The target is small ribosomal subunit protein uS11 from Holosporaceae.

Target sequence: MSKKKRVGVKKKSVHKSGKVYIKATSNNTIMTLVSNETKQVIAWCSPGVVNIKGSRKSTPYAAQTAANKLSEKMHEFGMVEVDIVLVGLGSGRDSAMKAIQGNGFRINSVEDRTSFPHNGCKLPRRPRV

Starting nanobody, numbered sequentially along the chain: QVQLQESGGGLVQAGGSLRLSCAASGSSVKIDGWGWYRQAPGKQRELVAVIAGDITTYADSVKGRFTISRDNAKNTVYLQMDSLRPEDTAVYYCNAQAFGGTYSDYWGQGTQVTVSS

Structure prediction before any mutation:
Amino acid sequence: MSKKKRVGVKKKSVHKSGKVYIKATSNNTIMTLVSNETKQVIAWCSPGVVNIKGSRKSTPYAAQTAANKLSEKMHEFGMVEVDIVLVGLGSGRDSAMKAIQGNGFRINSVEDRTSFPHNGCKLPRRPRV
Amino acid sequence: QVQLQESGGGLVQAGGSLRLSCAASGSSVKIDGWGWYRQAPGKQRELVAVIAGDITTYADSVKGRFTISRDNAKNTVYLQMDSLRPEDTAVYYCNAQAFGGTYSDYWGQGTQVTVSS
């Protein structure tokens, strides 16, 4: 019995490898997706500012939900390999990262680019005219 | 339900500036974040800037030249484009996301930006 359904030519598999930037503050998480093939930002997701009545549970959950939605977009691009870059110390950071990890991608690296807490350059010690 | 209307596109010489606007109308839904995409002829659509809450993000190709901002009272997002180059020529699309209960992803019709050398 022949059951050859018409399988369309794969429409595209344009972005097999990508980098997800997870930027997190105390109130919000934003994820952007960069294609490693084109070096262009090709998608984003963010849950927005979460009302914190009932507190910190809402922020991690919202970040997880947005990360799952971004993962759907990544699958639509045919993506299989992912690098993760973390920026900031917001409470949604780990939840977003874990959600992406749980969506079936090969995670090649996780990099934390959170800056030093120190303000960087200091003013000159001797302001002399 | 939500309709996005871009404006502010046009023809400008290299080194010039344009300000794009995008207003959401017909909305009972709170917009949680805004993005600007662009698509040049024969190329894939790319994201150039995002604003969501207290966070902004820019594509490397526009950093330092483009500034995204919003006016929540007017339900409007802006893209200030300075030091324009011919390679910035594209149709620019406004994109909005809402997460109130159900995820919604809204798109404008696009506005043409043409930068002549």
């Amino acid at each position: 019995m022949s059951k050859k359904k018409r399988v369309g030519v794969k429409k595209k598999s344009v972005h097999k490898s990508g980098k997800v930037y997870i930027k997190a503050t105390s109130n919000n998480t934003i994820m952007t997706l960069v294609s490693n093939e084109t070096k262009q930002v090709i998608a984003w997701c963010s849950p927005g500012v979460v009302n914190i009545k009932g507190s910190r549970k809402s922020t991690p959950y919202a970040a997880q939900t947005a990360a799952n939605k971004l993962s759907e977009k990544m699958h639509e691009f045919g993506m299989v390999e992912v690098d993760i870059v973390l920026v900031g110390l917001g409470s949604g950071r780990d939840s977003a990262m874990k959600a992406i990890q749980g969506n079936g991608f090969r995670i090649n690296s996780v990099e934390d680019r959170t800056s030093f807490p120190h303000n960087g350059c200091k003013l000159p010690r001797r302001p002399r005219v | 339900q939500v309709q996005l209307q871009e404006s502010g596109g046009g023809l400008v010489q290299a080194g010039g500036s344009l300000r794009l606007s995008c207003a959401a109308s017909g909305s009972s839904v709170k917009i949680d974040g805004w993005g600007w995409y662009r698509q040049a002829p024969g190329k894939q659509r790319e994201l150039v800037a995002v604003i969501a809450g207290d966070i902004t993000t820019y594509a490397d190709s526009v950093k330092g030249r483009f500034t995204i901002s919003r006016d929540n009272a007017k339900n409007t997002v802006y893209l200030q484009m300075d030091s324009l180059r011919p390679e910035d020529t594209a149709v620019y699309y406004c994109n909005a996301q809402a997460f109130g209960g159900t995820y919604s992803d809204y798109w404008g019709q696009g506005t043409q930006v043409t930068v002549s050398s």

All structures and binding outcomes are predictions drawn from modelled interfaces, not measurements.

## Variant 1: G33R and Y103K

When G33R and Y103K are introduced into the starting design, predicted binding declines sharply. Binder G33 in CDR1 lies just beside target W44, while Y103 in CDR3 rests on K69 and hydrogen-bonds to K73 of a target helix. The variant has no reliable pose. Arginine may crowd W44, and the new lysine may be repelled by the target's lysines.

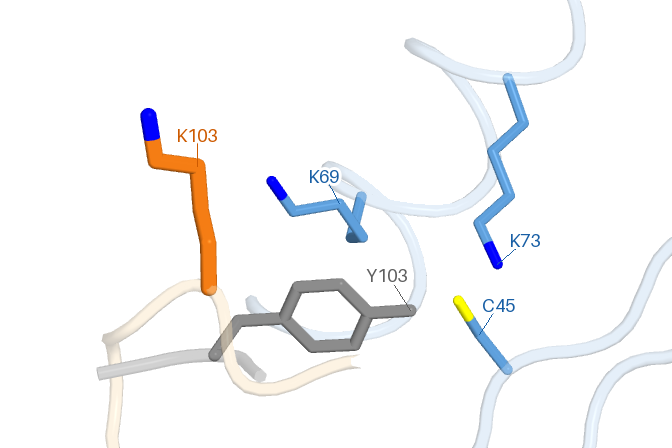
Y103K overlaid on the earlier pose near target C45, K69 and K73, with the old side chain gray, the new one orange and target residues blue. The close-ups each come from a single predicted structure, whose polar contacts are dashed; some don't hold up in repeat predictions, and the text doesn't count them.

## Variant 2: D54T and F99Y

The D54T/F99Y variant appears to bind far less strongly than the working design, still the starting sequence. Binder D54 in CDR2 hydrogen-bonds to target T25, and F99 in CDR3 lies against target S46, P47 and A66. No dependable complex emerges, so the lost carboxylate and the added hydroxyl are both possible causes.

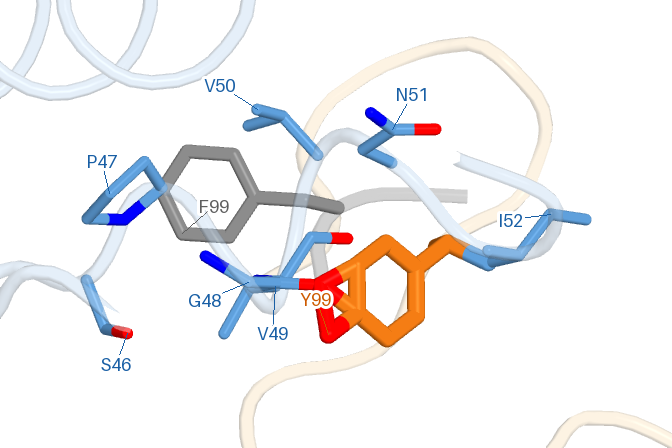
F99Y near target S46, P47 and G48.

## Variant 3: W34I and G35L

With W34I and G35L, the binder is expected to bind much less tightly. Both CDR1 positions only graze target W44, and the variant's placement is uncertain. Leucine may need room that glycine leaves free, or removing the tryptophan may disturb the nanobody's own packing.

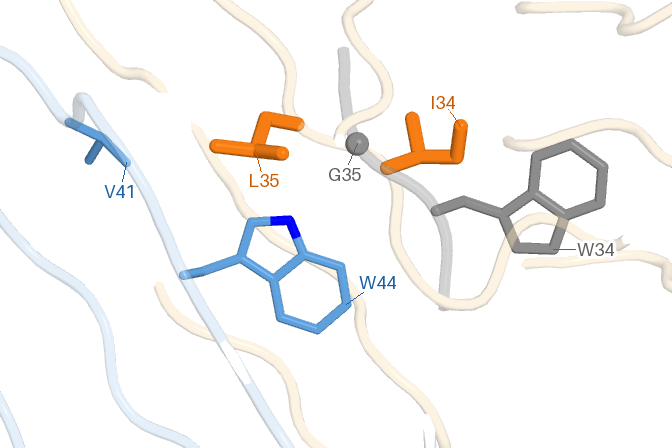
G35L and W34I near target V41 and W44.

## Variant 4: G35L and Y103L

G35L with Y103L greatly weakens predicted binding, and no pose is well defined. Leucine at binder position 103 cannot make tyrosine's hydrogen bond to target K73. However, G35L now appears in two heavy losses with different partners, which suggests crowding beside target W44.

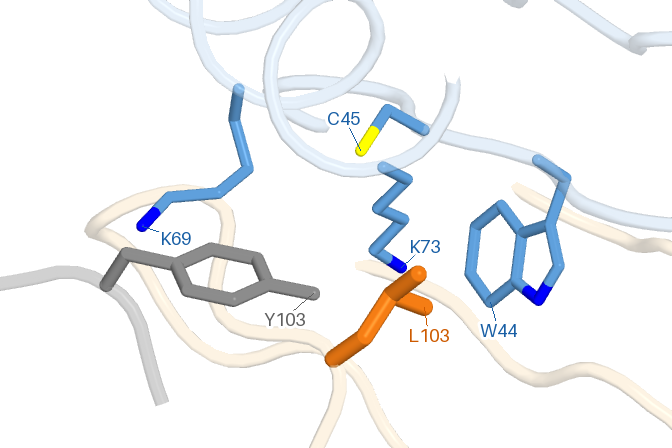
Y103L overlaid on the earlier pose near target W44, C45, K69 and K73.

## Variant 5: G53S and F99L

Predicted binding after G53S and F99L is far worse than that of the working design. Binder G53 in CDR2 brushes target N28 and V49, and F99 covers target P47 and its neighbors. The complex cannot be modelled reliably. Serine may restrict the CDR2 turn, or leucine may offer too little surface against the proline.

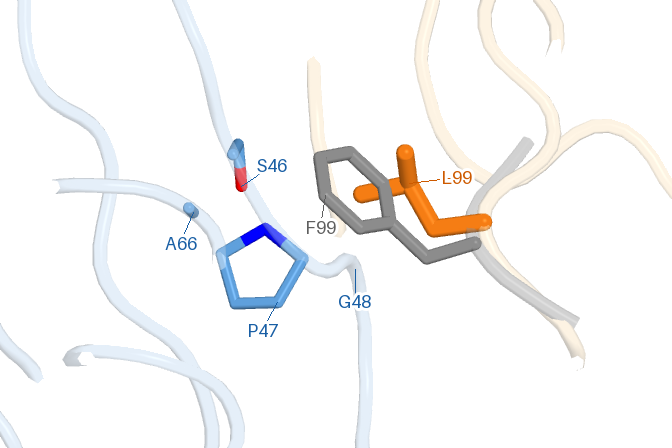
F99L overlaid on the earlier pose near target S46, P47, G48 and A66.

## Variant 6: D32Y and I55E

The predicted effect of D32Y and I55E on binding is unfavorable. Tyrosine at CDR1 position 32 keeps the aspartate's contact with target G48. In CDR2, I55 spans target strand residues K23, T25, N28, T29 and I30, whereas glutamate retains only T25 and I30, so a charge probably suits this patch poorly. Binder D54 also loses its hydrogen bond to target T25, and F99 leaves target S46 and A66.

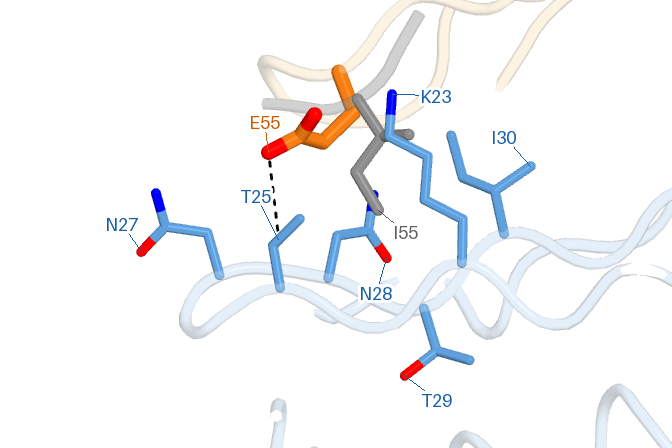
I55E near target K23, T25, N28, T29 and I30.

## Variant 7: I55R and Q97I

When I55R and Q97I are introduced, predicted binding falls steeply, leaving no credible pose. Binder Q97 in CDR3 hydrogen-bonds to the backbone of target W44 and S46 and lies against W44 and C45. An isoleucine side chain cannot form these bonds, and arginine at 55 would bring positive charge near target K23. Either could be responsible.

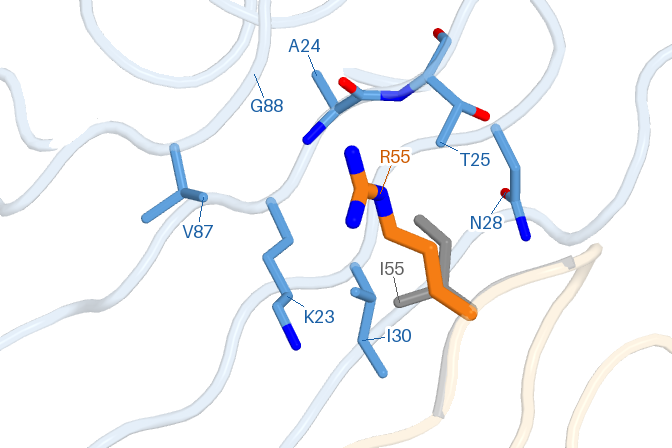
I55R overlaid on the earlier pose near target K23, T25, N28 and I30.

## Variant 8: I55M and T56I

The I55M/T56I variant appears to bind more strongly in the model and becomes the working design. Binder M55 keeps contact with target K23, N28, T29 and I30, while I56 loses threonine's backbone hydrogen bond to K23 and makes no lasting contact. Binder D54 shifts its hydrogen bond from target T25 to N28, and F99 leaves target S46 and A66. Flexible, nonpolar methionine may fit the strands well, but the contacts do not clearly explain the gain, and neither replacement is tested alone.

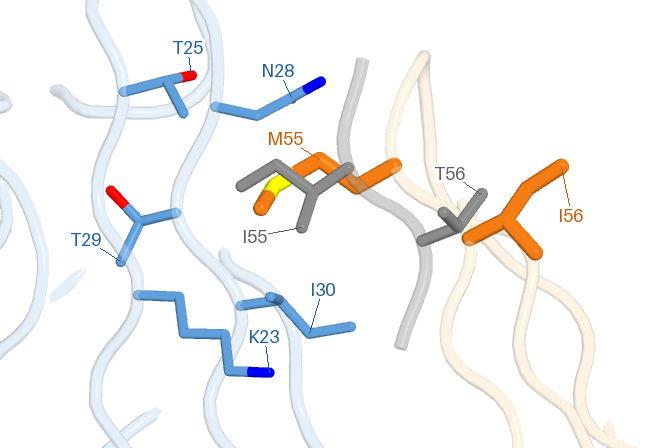
I55M and T56I near target K23, T25, N28, T29 and I30.

## Variant 9: G33I and N95W

With G33I and N95W, the binder is expected to bind far less tightly than the working design. Binder N95 in CDR3 hydrogen-bonds to target W44, which G33 also borders. The variant cannot be placed with confidence, plausibly because both replacements add bulk around that tryptophan and one removes its polar partner.

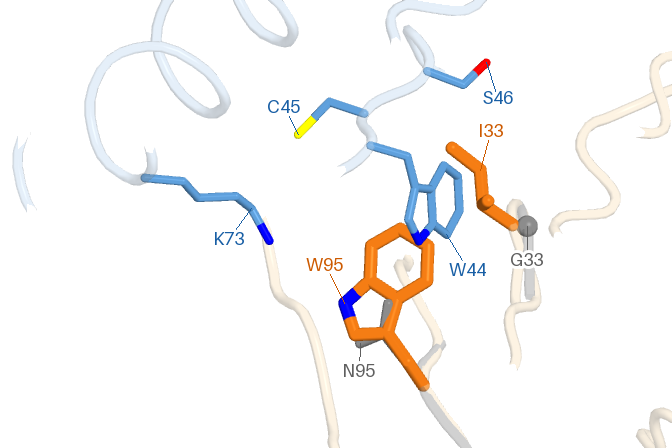
G33I and N95W overlaid on the earlier pose near target W44, C45, S46 and K73.

## Variant 10: N95L and Y103I

N95L with Y103I weakens predicted binding severely. In the current working design, binder Y103 rests on target P47, T65 and A66, a largely nonpolar surface. Leucine at 95 is close to asparagine in size but lacks the amide that bonds to target W44. Without a reliable pose, the two effects cannot be separated.

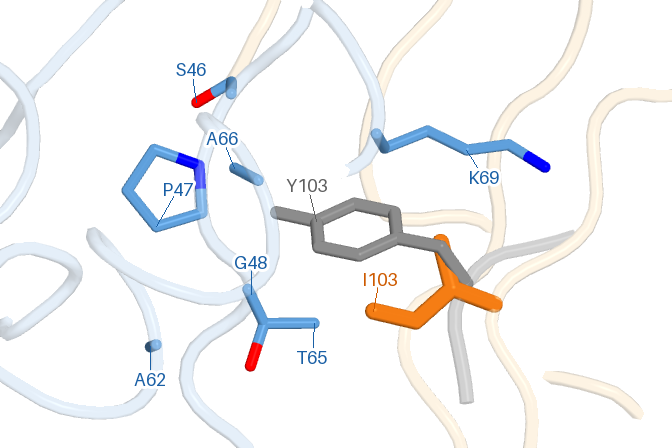
Y103I overlaid on the earlier pose near target P47, T65, A66 and K69.

## Variant 11: V50R and Y103V

Predicted binding after V50R and Y103V is much worse than that of the working design, and the pose is unresolved. Binder V50 in CDR2 sits against target I30 and W44, a hydrophobic site likely to resist a long, charged arginine. Valine at 103 may also be too short to cover target P47, T65 and A66.

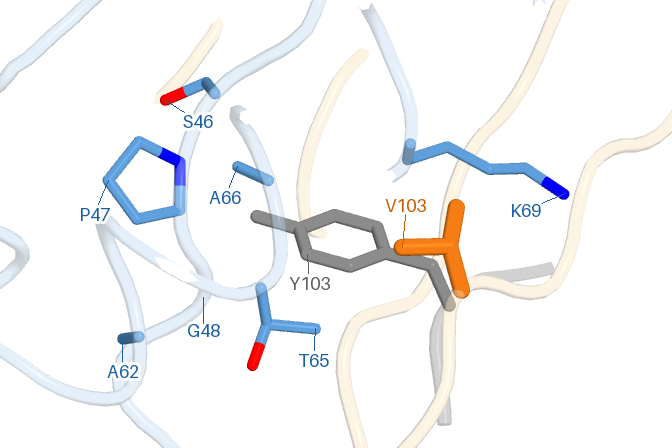
Y103V overlaid on the earlier pose near target P47, T65, A66 and K69.

## Variant 12: W34M and G35F

The predicted effect of W34M and G35F is strongly unfavorable, with no trustworthy pose. Both binder positions originally make only glancing contact with target W44. Phenylalanine, like leucine before it, may not fit at 35, although losing binder W34 could also matter.

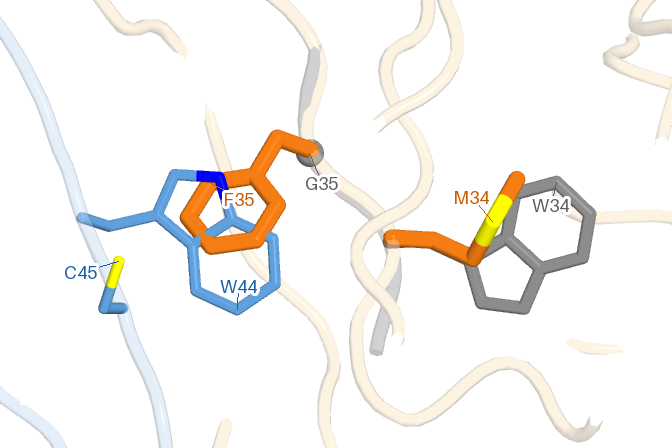
G35F and W34M overlaid on the earlier pose near target W44 and C45.

## Variant 13: A52S and Q97F

When A52S and Q97F are introduced, predicted binding drops sharply. Binder A52 in CDR2 lightly touches target N28, W44 and S46, and serine adds just a hydroxyl. Phenylalanine cannot reproduce Q97's hydrogen bonds to the target backbone at W44 and S46. That seems the likelier cause, though no dependable pose confirms it.

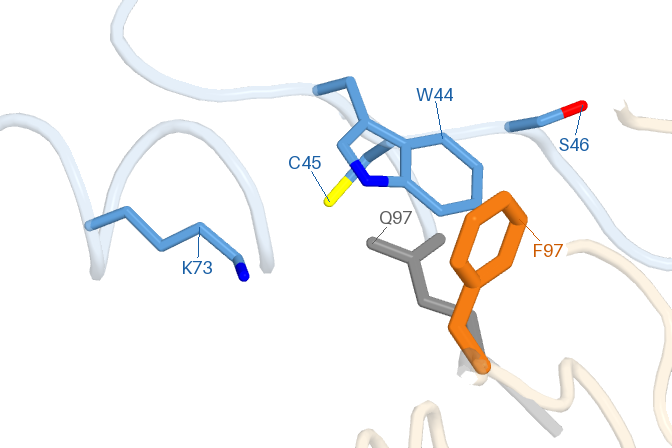
Q97F overlaid on the earlier pose near target W44, C45, S46 and K73.

## Variant 14: G33M and M55Q

The G33M/M55Q variant appears to bind far less strongly than the working design and has no settled pose. Glutamine puts a polar amide where binder M55 meets target K23, N28, T29 and I30. Methionine at 33, like arginine and isoleucine, may crowd target W44.

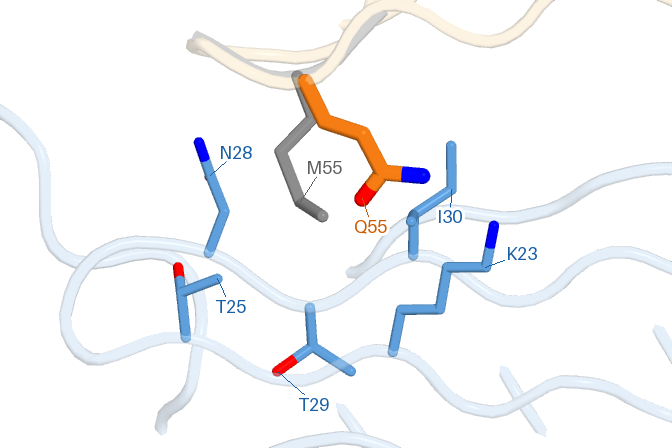
M55Q overlaid on the earlier pose near target K23, T25, N28, T29 and I30.

## Variant 15: A52Y and Q97Y

With A52Y and Q97Y, the binder is expected to bind much less tightly. No convincing complex is obtained. Two large rings replace a compact alanine and a hydrogen-bonding glutamine beside target W44 and S46. Tyrosine has a hydroxyl, but probably cannot reach the target backbone with glutamine's geometry.

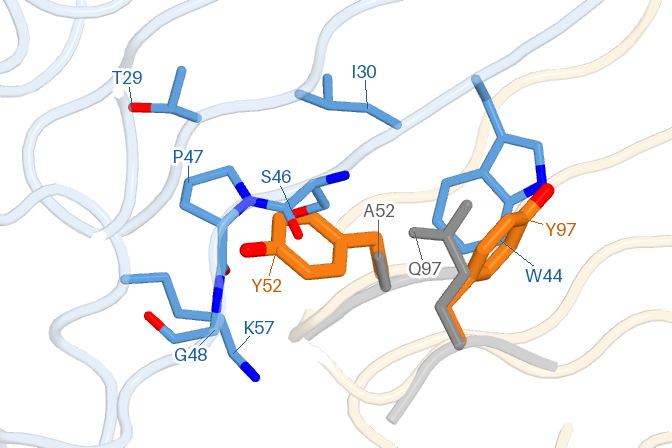
Q97Y and A52Y overlaid on the earlier pose near target I30, W44, S46 and P47.

## Variant 16: Y103I and S104Y

Y103I with S104Y greatly improves predicted binding, and this variant becomes the working design. Binder I103 keeps tyrosine's contacts with target P47, T65 and A66, adds C45 and K69, and forms a backbone hydrogen bond to K69. Neither serine nor tyrosine at 104 makes steady target contact. Binder F99 gains target Y61, while D54 loses its bond to target N28 and M55 leaves target T29.

The smaller, branched isoleucine may let CDR3 settle closer to the helix, though an indirect contribution from Y104 remains possible. Because Y103I is tolerated here, N95L is the likelier cause of the loss in variant 10.

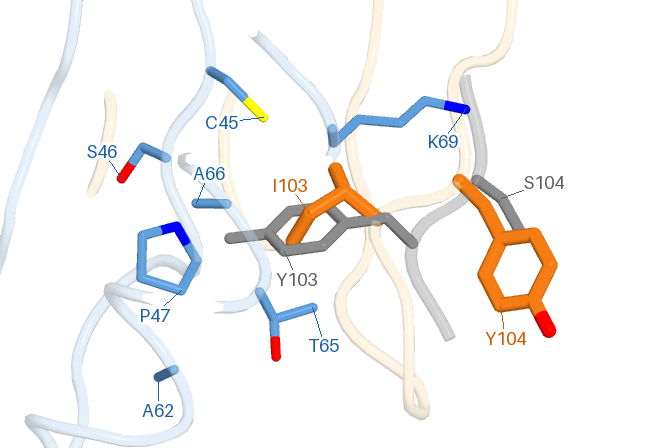
Y103I and S104Y near target C45, P47, T65, A66 and K69.

## Variant 17: D32S and G101L

Predicted binding after D32S and G101L is on par with that of the working design, which is retained. Binder D32 now forms a salt bridge with target K57, whereas serine only skims target S46, P47 and G48. At CDR3 position 101, glycine and leucine alike make marginal contact with target Y61 and T65. The salt bridge therefore seems dispensable, unless leucine offsets its loss.

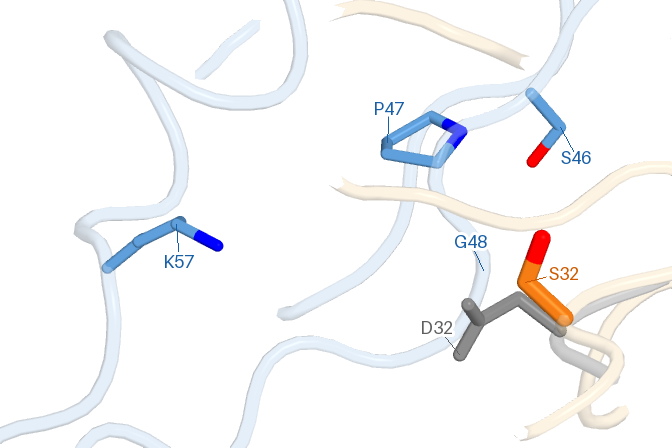
D32S near target S46, P47, G48 and K57.

## What the predictions favor

The best design is variant 16, which carries I55M, T56I, Y103I and S104Y. It has a confidently modelled interface and is predicted to bind far better than the start.

Final sequence: QVQLQESGGGLVQAGGSLRLSCAASGSSVKIDGWGWYRQAPGKQRELVAVIAGDMITYADSVKGRFTISRDNAKNTVYLQMDSLRPEDTAVYYCNAQAFGGTIYDYWGQGTQVTVSS

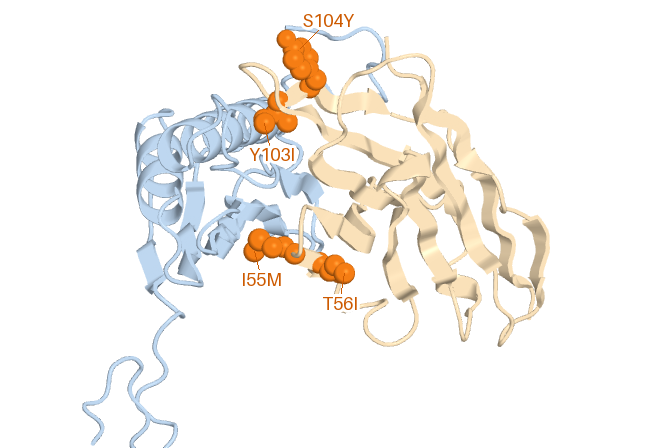
The final complex, with the target pale blue, the binder pale orange and side chains that differ from the start as orange spheres.

The predictions favor a close fit around target W44. Binder Y37, L47 and V50 supply aromatic and aliphatic packing, N95 hydrogen-bonds to W44, and Q97 bonds to the target backbone at W44 and S46. Binder L47 also pairs backbone to backbone with target V41, and A52 makes a backbone hydrogen bond to target N28.

On either side, nonpolar side chains are favored: methionine at binder 55 against target K23, T25, N28 and I30, phenylalanine at 99 against target P47 and Y61, and isoleucine at 103 between target P47 and the helix. Binder D105 and D32 pair with target K73 and K57, although the latter pairing appears optional.

The predictions argue against enlarging binder G33, G35 or A52, replacing W34 or the amides at 95 and 97, and placing charged or polar side chains at 50 or 55. Because every replacement is made as part of a pair, these preferences for single positions remain inferences.